# A nanobody against a bacterial PIG-L family deacetylase

The target is a bacterial deacetylase of the PIG-L family, possibly one domain of a larger protein. The binder is a 118-residue nanobody.

Target sequence: MLSSIARLFHRPNRQSAEGLCTLPVPLSLYEANRVLAFAPHPDDEVLGCGGTLSLLAKLCPVKVVLVTDGSGAGELPKGTAELRKSEFRQSLAVLGIEAFELWDLPDGAVTDSPDLGRRIATLLKNDSPDWVFAPSPSEYHRDHARIATAVDRQCRKCRHVEKLIFYEVWAPLQATHCVDVSSCWNQKMDALAKHATALRYGDYRAYMEGLNRYRSMYLPNCRYAEAFQVAKLR

Starting nanobody: EVQLQESGGGLVQAGGSLRLSCAASGSISSAYILGWYRQAPGKQREVVAVIKRIGGTDYVDSVKGRFTISRDNAKNTVYLQMNSLKPEDTAVYYCNVVRGYGADEQEWGKGTLVTVSS

Here is the predicted structure of the unmutated complex.
């Protein structure tokens, strides 16, 4: 029993295994040519895919769209939206990401509207990314799930989008792929540290330490991993 | 802002070879992606081959094993060696340099015509 369990976690590749389990496989970052990532709120992209985006930014152009202002639906002090946007820009700079858009939708007020769909479709057409990152449709936060669903719908209409990649923030997803982020872990943590406002309200460094340590079990010699569900687009 | 000039196109018999060159007016060493694209009459421009700054090369399936992309950073030049040419390879070939995400950070050459006769 223990020998069988150990072999399961130390197998080199599930495609080359006897088919005993369907573990996540490494995501090949070298295939990406232009990356567009959607962040519902400031920090979500760092939490879900900050390490992966940092690695991708060394390989190809990366742009992040911040969908909401992060105001907490008015539950946070005045000026919070502007402060969080500044923190977002500083965090992206740590990740080596220069391109971004700010859509300034109110936090907690995202709807899966035709206007949101058209704005996403226009961006996909104009930017022509081959890889798109979005939050998971199974996310606990309503803004995350609605943005994920809208992005998924529009990506399925775009032939140039090769991969739609869902990342996890609040709800662990059933992963299909993973990325070893051990080499850029400090860069991810430094980027997260720029989100001082968010860190007042939650110990997100500790949460990511736990999550990314847990996800590292799929890869040999990996200390931290980010996990993803790659959507089937056709 | 980098200007690109392609050369080496022309008429060649099927089975022959050509080497395309793309001279850049500035450094290409920091560009994310260097590429060759082609456009046949009545068709959309398609990728042929790319070199990434970090990592390897990639090719469209129809040219794998026949075409080789390479770079010379000291000369700021990108090459496309085209062997075993087929009439289907007839197109205008364009050099592309990607320096960033924005449209103003991507440069295209004016193209060089390659005609492969049967």
């Amino acid at each position: 029993m223990l020998s069988s369990i150990a072999r399961l976690f130390h197998r080199p590749n599930r495609q080359s295994a006897e088919g005993l389990c369907t573990l996540p496989v490494p995501l090949s970052l070298y295939e990406a040519n232009r990356v567009l990532a959607f962040a519902p709120h400031p920090d979500d992209e760092v939490l879900g895919c900050g390490g992966t985006l940092s690695l991708l930014a060394k390989l190809c152009p990366v742009k992040v769209v911040l969908v909401t202002d992060g105001s907490g639906a008015g539950e946070l002090p005045k000026g919070t939206a502007e402060l969080r946007k500044s923190e977002f820009r500083q965090s992206l700079a740590v990740l080596g990401i220069e391109a971004f858009e700010l859509w300034d939708l109110p936090d907690g007020a995202v709807t899966d509207s035709p206007d949101l769909g058209r704005r996403i479709a226009t961006l996909l057409k104009n930017d022509s990314p081959d890889w798109v990152f979005a939050p998971s449709p199974s996310e606990y936060h309503r803004d995350h799930a609605r943005i994920a669903t809208a992005v998924d719908r529009q990506c399925r209409k775009c032939r140039h989008v090769e991969k739609l990649i869902f990342y996890e923030v609040w709800a662990p997803l059933q992963a299909t792929h993973c990325v070893d982020v051990s080499s850029c872990w400090n860069q991810k943590m430094d980027a997260l540290a720029k989100h001082a406002t968010a860190l007042r309200y939650g110990d997100y460094r500790a949460y990511m330490e736990g999550l990314n340590r847990y996800r590292s079990m799929y890869l040999p010699n990996c200390r931290y991993a980010e996990a993803f569900q790659v959507a089937k687009l056709r | 802002e980098v200007q690109l000039q392609e050369s080496g196109g022309g008429l060649v018999q099927a089975g022959g070879s050509l080497r395309l060159s793309c001279a850049a007016s500035g450094s290409i060493s920091s560009a994310y992606i260097l590429g060759w694209y082609r456009q046949a009459p009545g068709k959309q421009r398609e990728v042929v081959a790319v070199i990434k700054r970090i990592g390897g090369t990639d090719y469209v399936d129809s040219v794998k094993g026949r075409f080789t992309i390479s770079r010379d950073n000291a000369k700021n030049t990108v090459y496309l060696q085209m062997n075993s040419l087929k009439p289907e390879d007839t197109a205008v070939y364009y050099c592309n340099v990607v320096r960033g995400y924005g449209a103003d950070e991507q440069e295209w050459g004016k193209g060089t015509l390659v005609t492969v006769s049967s």

Residues are numbered sequentially along each chain, without an antibody numbering scheme. The target's site spans two neighboring stretches, Tyr30 to Leu36 and Ala57 to Lys63, each running from helix through loop into strand, along with Ala99 and Asp127. Every structure and every effect on binding described here comes from computed models of the complex, not from measurement.

At the start, the binder's CDR1 sets Tyr32 against target Cys60 and Pro61, and Ile33 against target Asn33. In CDR2, Lys52 hydrogen-bonds to target Asn33 and the backbone of target Tyr30 and Ala32, Arg53 bonds to the backbone of target Lys58, and Ile54 lies against target Lys58 and Leu59. In CDR3, Val98 meets target Pro61, while Tyr101 rests among target Arg34, Pro61, Val62, Lys63, Ala99 and Asp127, hydrogen-bonding to Asp127 and, through its backbone, to Arg34.

All replacements are in the binder, and each variant is compared with the parent sequence, the best design up to that point.

## CDR1 and CDR3 around target Pro61

The first variant combines Tyr32Val, Tyr101Glu and Gln106Gly, and it underperforms badly in silico. The model cannot place it reliably, so there are no new contacts to read. Valine offers target Cys60 and Pro61 less surface than tyrosine, glutamate puts a negative charge where a ring lay beside target Asp127, and glycine removes a side chain that only grazed target Arg34. Their individual effects cannot be separated.

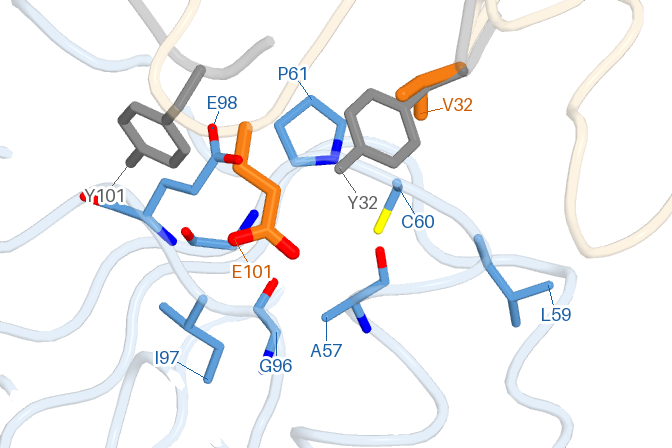
Tyr101Glu and Tyr32Val laid onto the parent's pose near target Cys60, Pro61 and Val62, with old side chains in gray, new ones in orange and target residues in blue. Here and below, any dashes link polar atoms that lie close in one sampled model; the text follows the consensus of the predictions, so the two can differ.

Ile33Met is favored by the calculation and enters the parent sequence. Methionine actually makes less contact with target Asn33 than isoleucine did. Elsewhere, binder Tyr32 gains a hydrogen bond to the backbone of target Ala57, and binder Val98 loses touch with target Pro61. The flexible, unbranched side chain may let CDR1 settle differently, but its own contacts do not explain the gain.

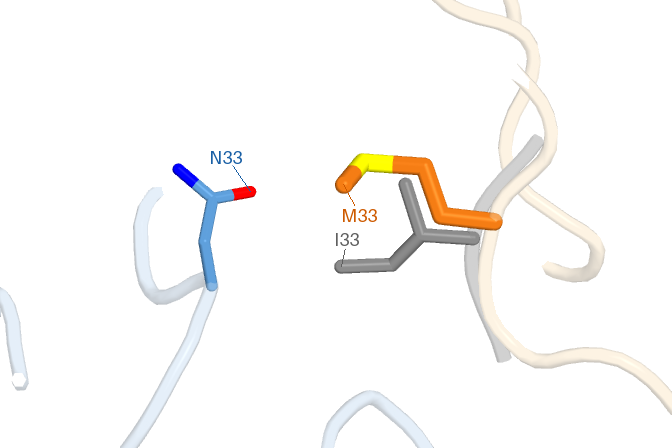
Ile33Met beside target Asn33.

Tyr101Arg is predicted to destabilize the complex severely, leaving no trustworthy pose. Arginine could in principle pair with target Asp127, but it would also bring positive charge between target Arg34 and Lys63. It lacks the broad ring that covered target Pro61, Val62 and Ala99, which suggests that length and hydrogen-bonding ability are not enough here.

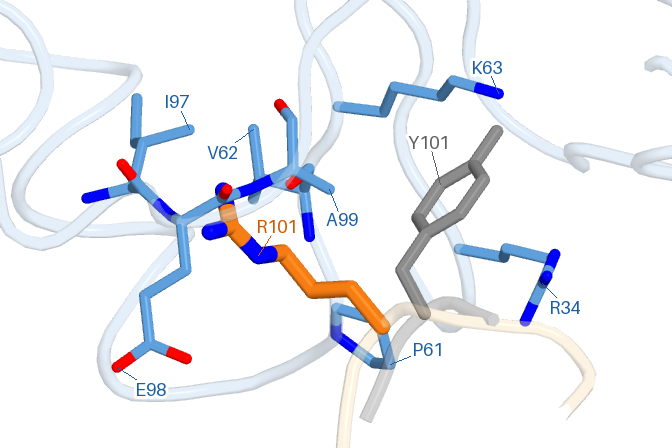
Tyr101Arg laid onto the parent's pose among target Arg34, Pro61, Val62 and Lys63.

Together, Arg53Met, Gly100Ile and Tyr101Gln are strongly disfavored, and the binder's placement becomes uncertain. Methionine cannot reproduce an arginine side chain's hydrogen bonding, so the link to the backbone of target Lys58 is at risk. Isoleucine adds bulk where glycine skimmed target Arg34 and Pro61, and glutamine gives up the ring at 101. Any of these could contribute.

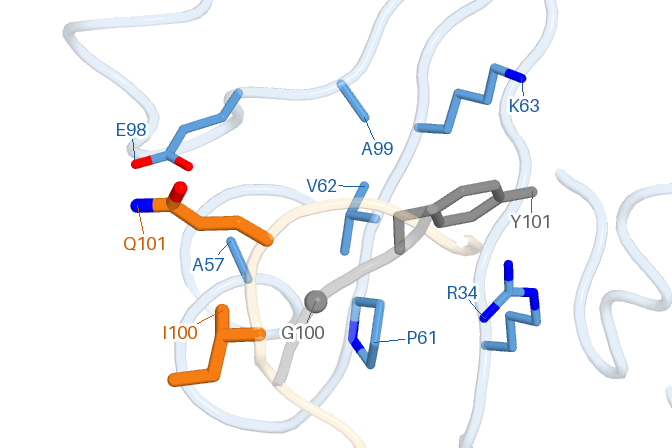
Tyr101Gln and Gly100Ile laid onto the parent's pose near target Arg34, Pro61 and Lys63.

Gly100Ala alone also falls far short of the parent sequence in silico. Glycine had only marginal contact with target Arg34 and Pro61, yet one added methyl group leaves the model without a dependable arrangement. Perhaps there is no room for a side chain, or CDR3 needs glycine's backbone freedom to present residue 101. Either would fit the preceding isoleucine variant too.

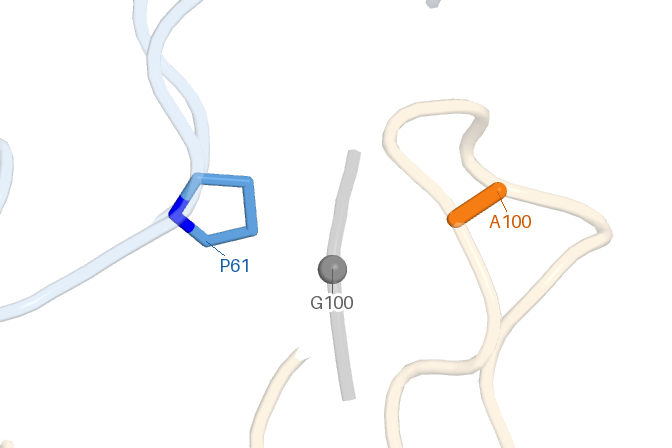
Gly100Ala next to target Pro61.

Tyr101Trp is predicted to stabilize the complex and is carried forward. Tryptophan keeps the backbone hydrogen bond to target Arg34 and touches everything tyrosine did, while extending to target Val35 and Leu36. Binder Val98 also regains target Pro61. The hydrogen bond to target Asp127 disappears, so the wider nonpolar contact of the indole ring appears to be worth more than that polar link.

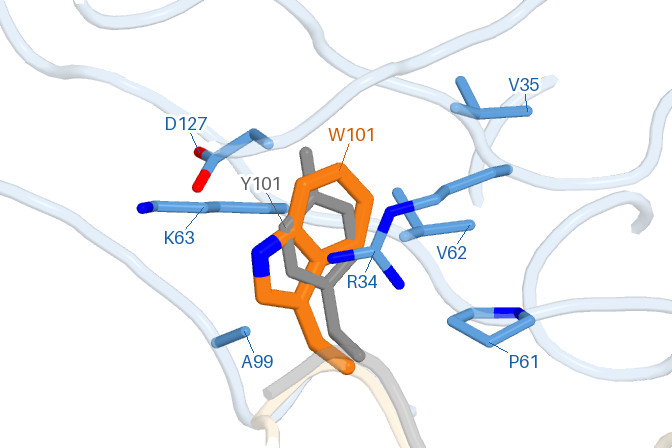
Tyr101Trp among target Arg34, Val35, Pro61, Val62, Lys63, Ala99 and Asp127.

A variant carrying Met33Ile, Trp101Gly and Glu105Tyr underperforms by a wide margin, with no credible docking. It restores isoleucine beside target Asn33 and removes a negative charge close to target Glu98, which might otherwise be useful. It also strips away the whole side chain at 101. That is the likeliest cause, though this combination does not isolate it.

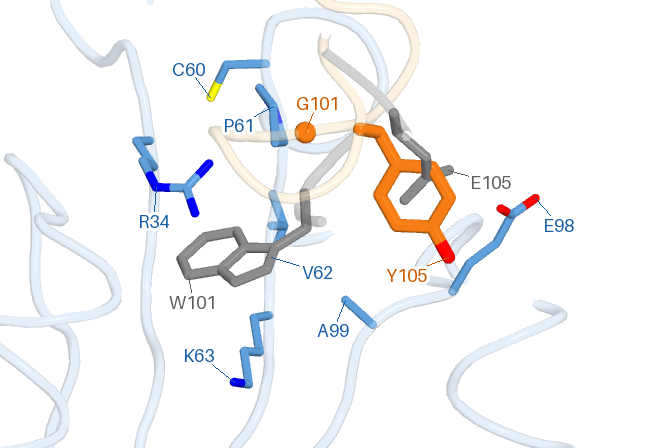
Trp101Gly and Glu105Tyr laid onto the parent's pose near target Arg34, Pro61, Lys63 and Glu98.

## CDR1 and CDR2 along the target's helix ends

The calculation heavily disfavors Tyr32Leu and finds no convincing pose for it. In this parent sequence, tyrosine lies along target Lys58, Leu59, Cys60 and Pro61 and hydrogen-bonds to the backbone of target Ala57. Leucine is shorter and has no hydroxyl, so it may give up a hold that this particular design depends on.

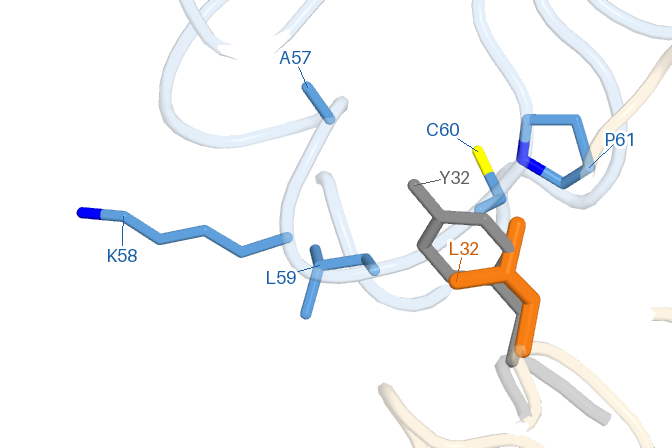
Tyr32Leu laid onto the parent's pose beside target Ala57 through Pro61.

Combining Tyr32Leu with Lys52Tyr and Trp101Gln is likewise predicted to be strongly destabilizing. The pose is again unresolved. Beyond the change at 32, a bulky ring displaces the lysine that bonded to target Asn33 and the backbone of target Tyr30 and Ala32, and a smaller polar group takes over from the indole. Since Tyr32Leu already does poorly in this background, the result says little about the other replacements.

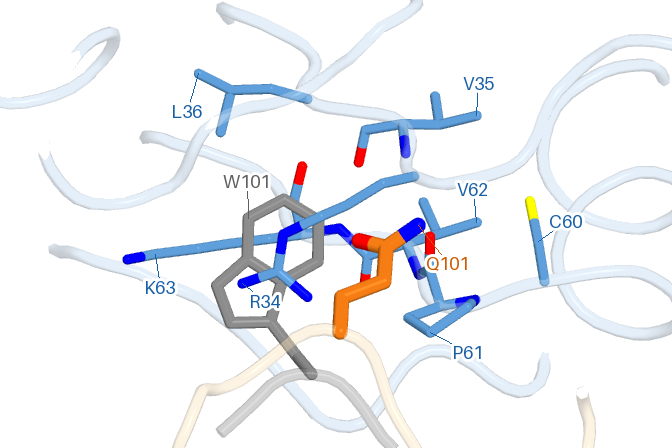
Trp101Gln laid onto the parent's pose near target Arg34, Val35, Leu36 and Pro61.

Tyr32Leu with Asp58Asn and Gln106Glu greatly outperforms the parent sequence in silico, and all three replacements are kept. Binder Asp58 had no persistent contact, whereas Asn58 hydrogen-bonds to target Asn33 and the backbone of target Tyr30, and lies against target Glu31. An amide can donate hydrogen bonds and avoids aspartate's repulsion from a glutamate, a plausible advantage here. Binder Leu32 touches just target Cys60 and Pro61, and binder Met33 now rests against both of them as well as target Asn33. Glu106 has no lasting partner on the target.

The binder gives up hydrogen bonds from residue 32 to target Ala57, from Lys52 to target Tyr30 and from Arg53 to target Lys58. Asn58 may supply a hold that makes Tyr32 dispensable, but no variant isolates it. What is clear is that the effect of Tyr32Leu depends on its company.

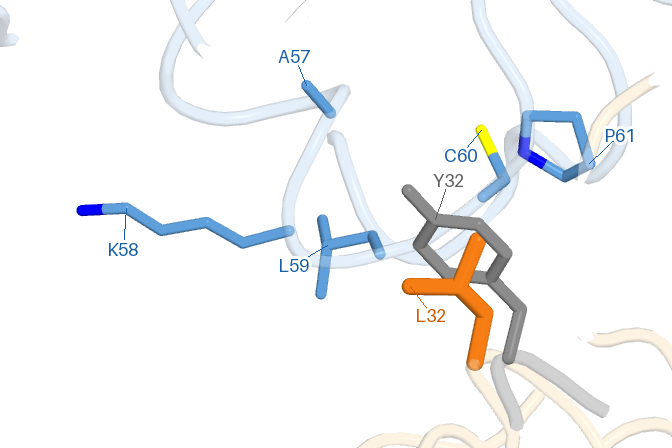
Tyr32Leu beside target Ala57, Lys58, Leu59, Cys60 and Pro61.

Thr57Asn is sharply disfavored by the calculation. Threonine only brushed target Tyr30, and asparagine makes no consistent contact, but the whole binder shifts. Binder Asn58 loses its bond to target Tyr30 and its contact with target Glu31, and binder Val50 parts from target Asn33. The damage seems indirect, perhaps reflecting asparagine's different backbone preferences.

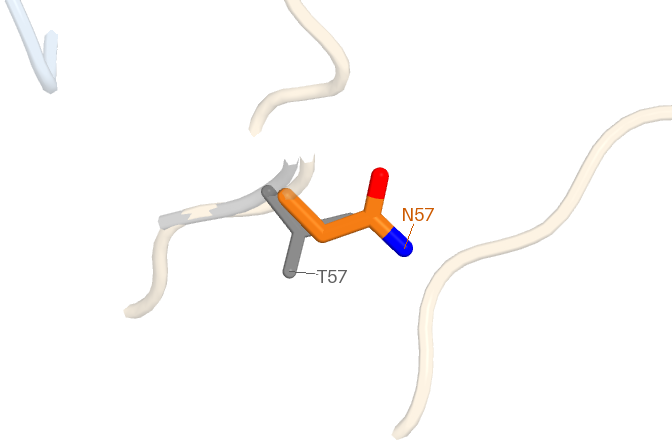
Thr57Asn, with the parent binder laid onto the new pose.

Thr57Trp performs about as well as the parent sequence in silico and is not adopted. Despite its size, tryptophan still only skims target Tyr30, while binder Met33 picks up contact with target Leu59. Position 57 evidently has room to spare, so crowding is unlikely to explain the asparagine result.

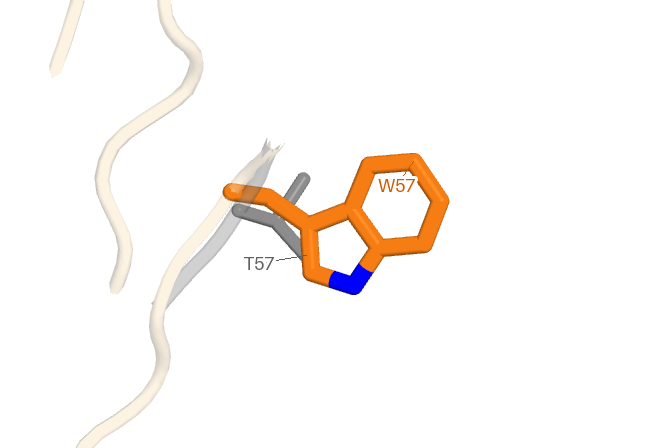
Close-up of Thr57Trp on the binder.

## The three loops across the site

Leu32Ile, Asn58Phe and Trp101Asp together are predicted to destabilize the complex greatly, and no reliable placement emerges. The change beside target Cys60 and Pro61 is conservative. However, phenylalanine cannot make asparagine's side-chain hydrogen bonds, and aspartate substitutes a small charged group for the indole near target Asp127. CDR2 and CDR3 may therefore both lose their footing.

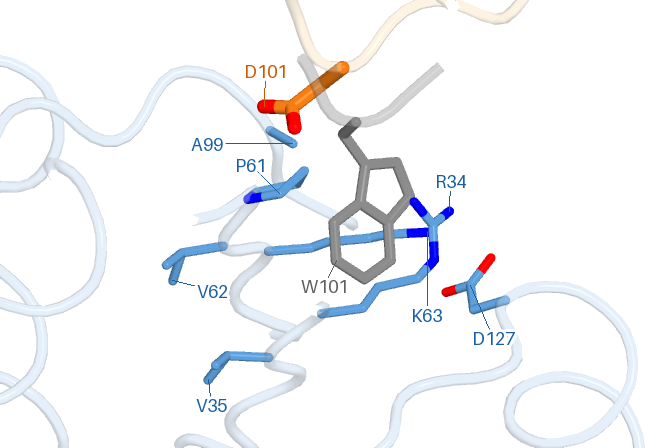
Trp101Asp laid onto the parent's pose among target Arg34, Val35, Lys63 and Asp127.

The variant with Leu32Tyr, Asn58Asp and Trp101Arg underperforms just as decisively, with its position on the target left in doubt. Tyr32 and Asp58 were compatible with a defined pose in earlier designs, although reverting gives up the amide that bonds to target Tyr30 and Asn33. Suspicion falls mainly on Arg101, which was enough by itself to upset an earlier parent.

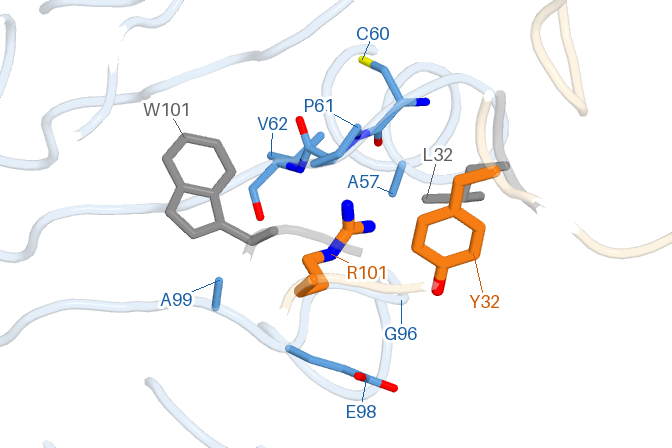
Trp101Arg and Leu32Tyr laid onto the parent's pose near target Cys60, Pro61, Val62 and Ala99.

On its own, Leu32Ile is predicted to leave stability essentially unchanged, so leucine stays. Isoleucine keeps target Cys60 and trades target Pro61 for Lys58 and Leu59. Either aliphatic shape seems to suit this surface, which points to the other replacements as the problem when Leu32Ile accompanied Asn58Phe and Trp101Asp.

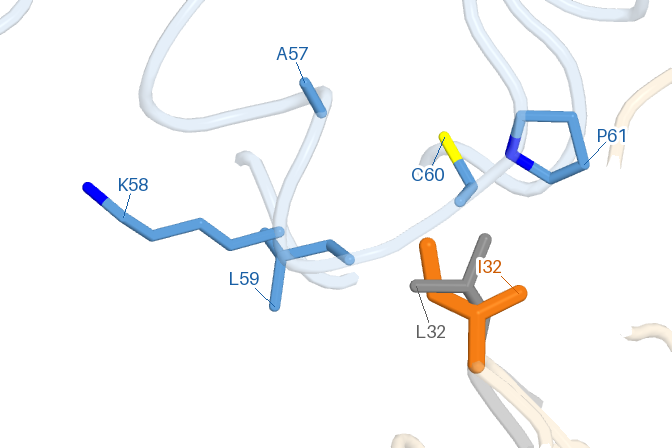
Leu32Ile against target Lys58, Leu59 and Cys60, with Ala57 and Pro61 nearby.

Lys52Arg, Trp101Tyr and Gly102Asp are strongly disfavored as a set. This variant does have a defined pose. Arginine keeps lysine's contacts with target Tyr30, Ala32, Asn33 and Leu59 and adds a bond to the Tyr30 backbone. Tyrosine recovers the hydrogen bond to target Asp127 but no longer reaches target Val35 and Leu36, and Asp102 finds no regular partner. Binder Glu106 gains a salt bridge to target Arg34, while binder Leu32, Val50 and Asn58 lose contact with target Cys60, Asn33 and Glu31, respectively. The new polar links apparently fail to make up for looser packing, though no single replacement can be blamed.

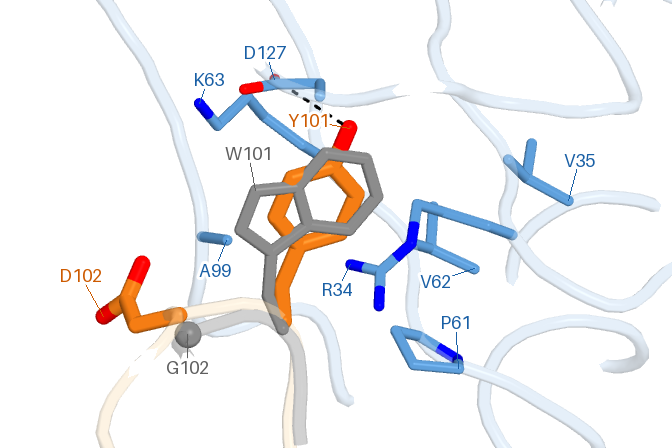
Trp101Tyr and Gly102Asp near target Arg34, Val35, Lys63 and Asp127.

With Leu32Ala, Thr57Asp and Trp101Glu, the design falls far behind in silico and cannot be docked with confidence. Alanine offers little to target Cys60 and Pro61, aspartate adds charge near target Tyr30, and glutamate removes the ring beside target Asp127. The result matches every other variant lacking an aromatic residue at 101, without separating the three effects.

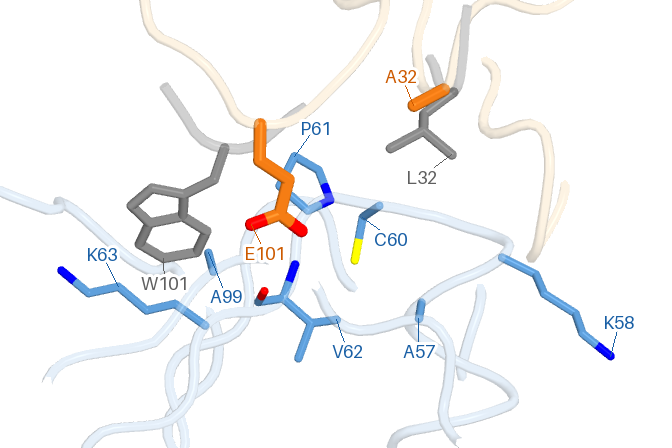
Trp101Glu and Leu32Ala laid onto the parent's pose near target Cys60, Pro61, Val62 and Lys63.

## What the target asks of a binder

The best design carries Tyr32Leu, Ile33Met, Asp58Asn, Tyr101Trp and Gln106Glu. It far outperforms the starting nanobody in silico, with a confidently predicted interface.

Final nanobody: EVQLQESGGGLVQAGGSLRLSCAASGSISSALMLGWYRQAPGKQREVVAVIKRIGGTNYVDSVKGRFTISRDNAKNTVYLQMNSLKPEDTAVYYCNVVRGWGADEEEWGKGTLVTVSS

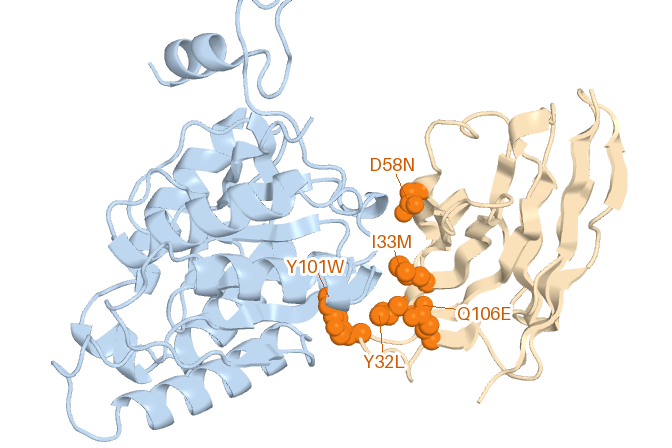
The final complex, with the target in pale blue, the binder in pale orange and side chains that differ from the start as orange spheres.

The predictions favor a large aromatic side chain at binder position 101, with tryptophan ahead of tyrosine, covering the target's strands at Arg34 to Leu36 and Val62 to Lys63. They favor glycine just before it. Around target Cys60 and Pro61 they favor nonpolar contact from binder Met33, Val98 and a leucine or isoleucine at 32, with binder Ile54 against target Leu59. The aliphatic residue at 32 is supported only alongside Asn58 and Glu106.

Along target Tyr30 to Asn33, the preferred model uses hydrogen-bond donors, binder Lys52 and Asn58, with Val50 resting against Asn33. Neither donor was varied alone, so their case rests on contacts and combined replacements.

The calculations argue against charged, small or nonaromatic residues at 101, even a small side chain at 100, and asparagine at 57. They also give no reason to trade close packing for extra hydrogen bonds or a salt bridge.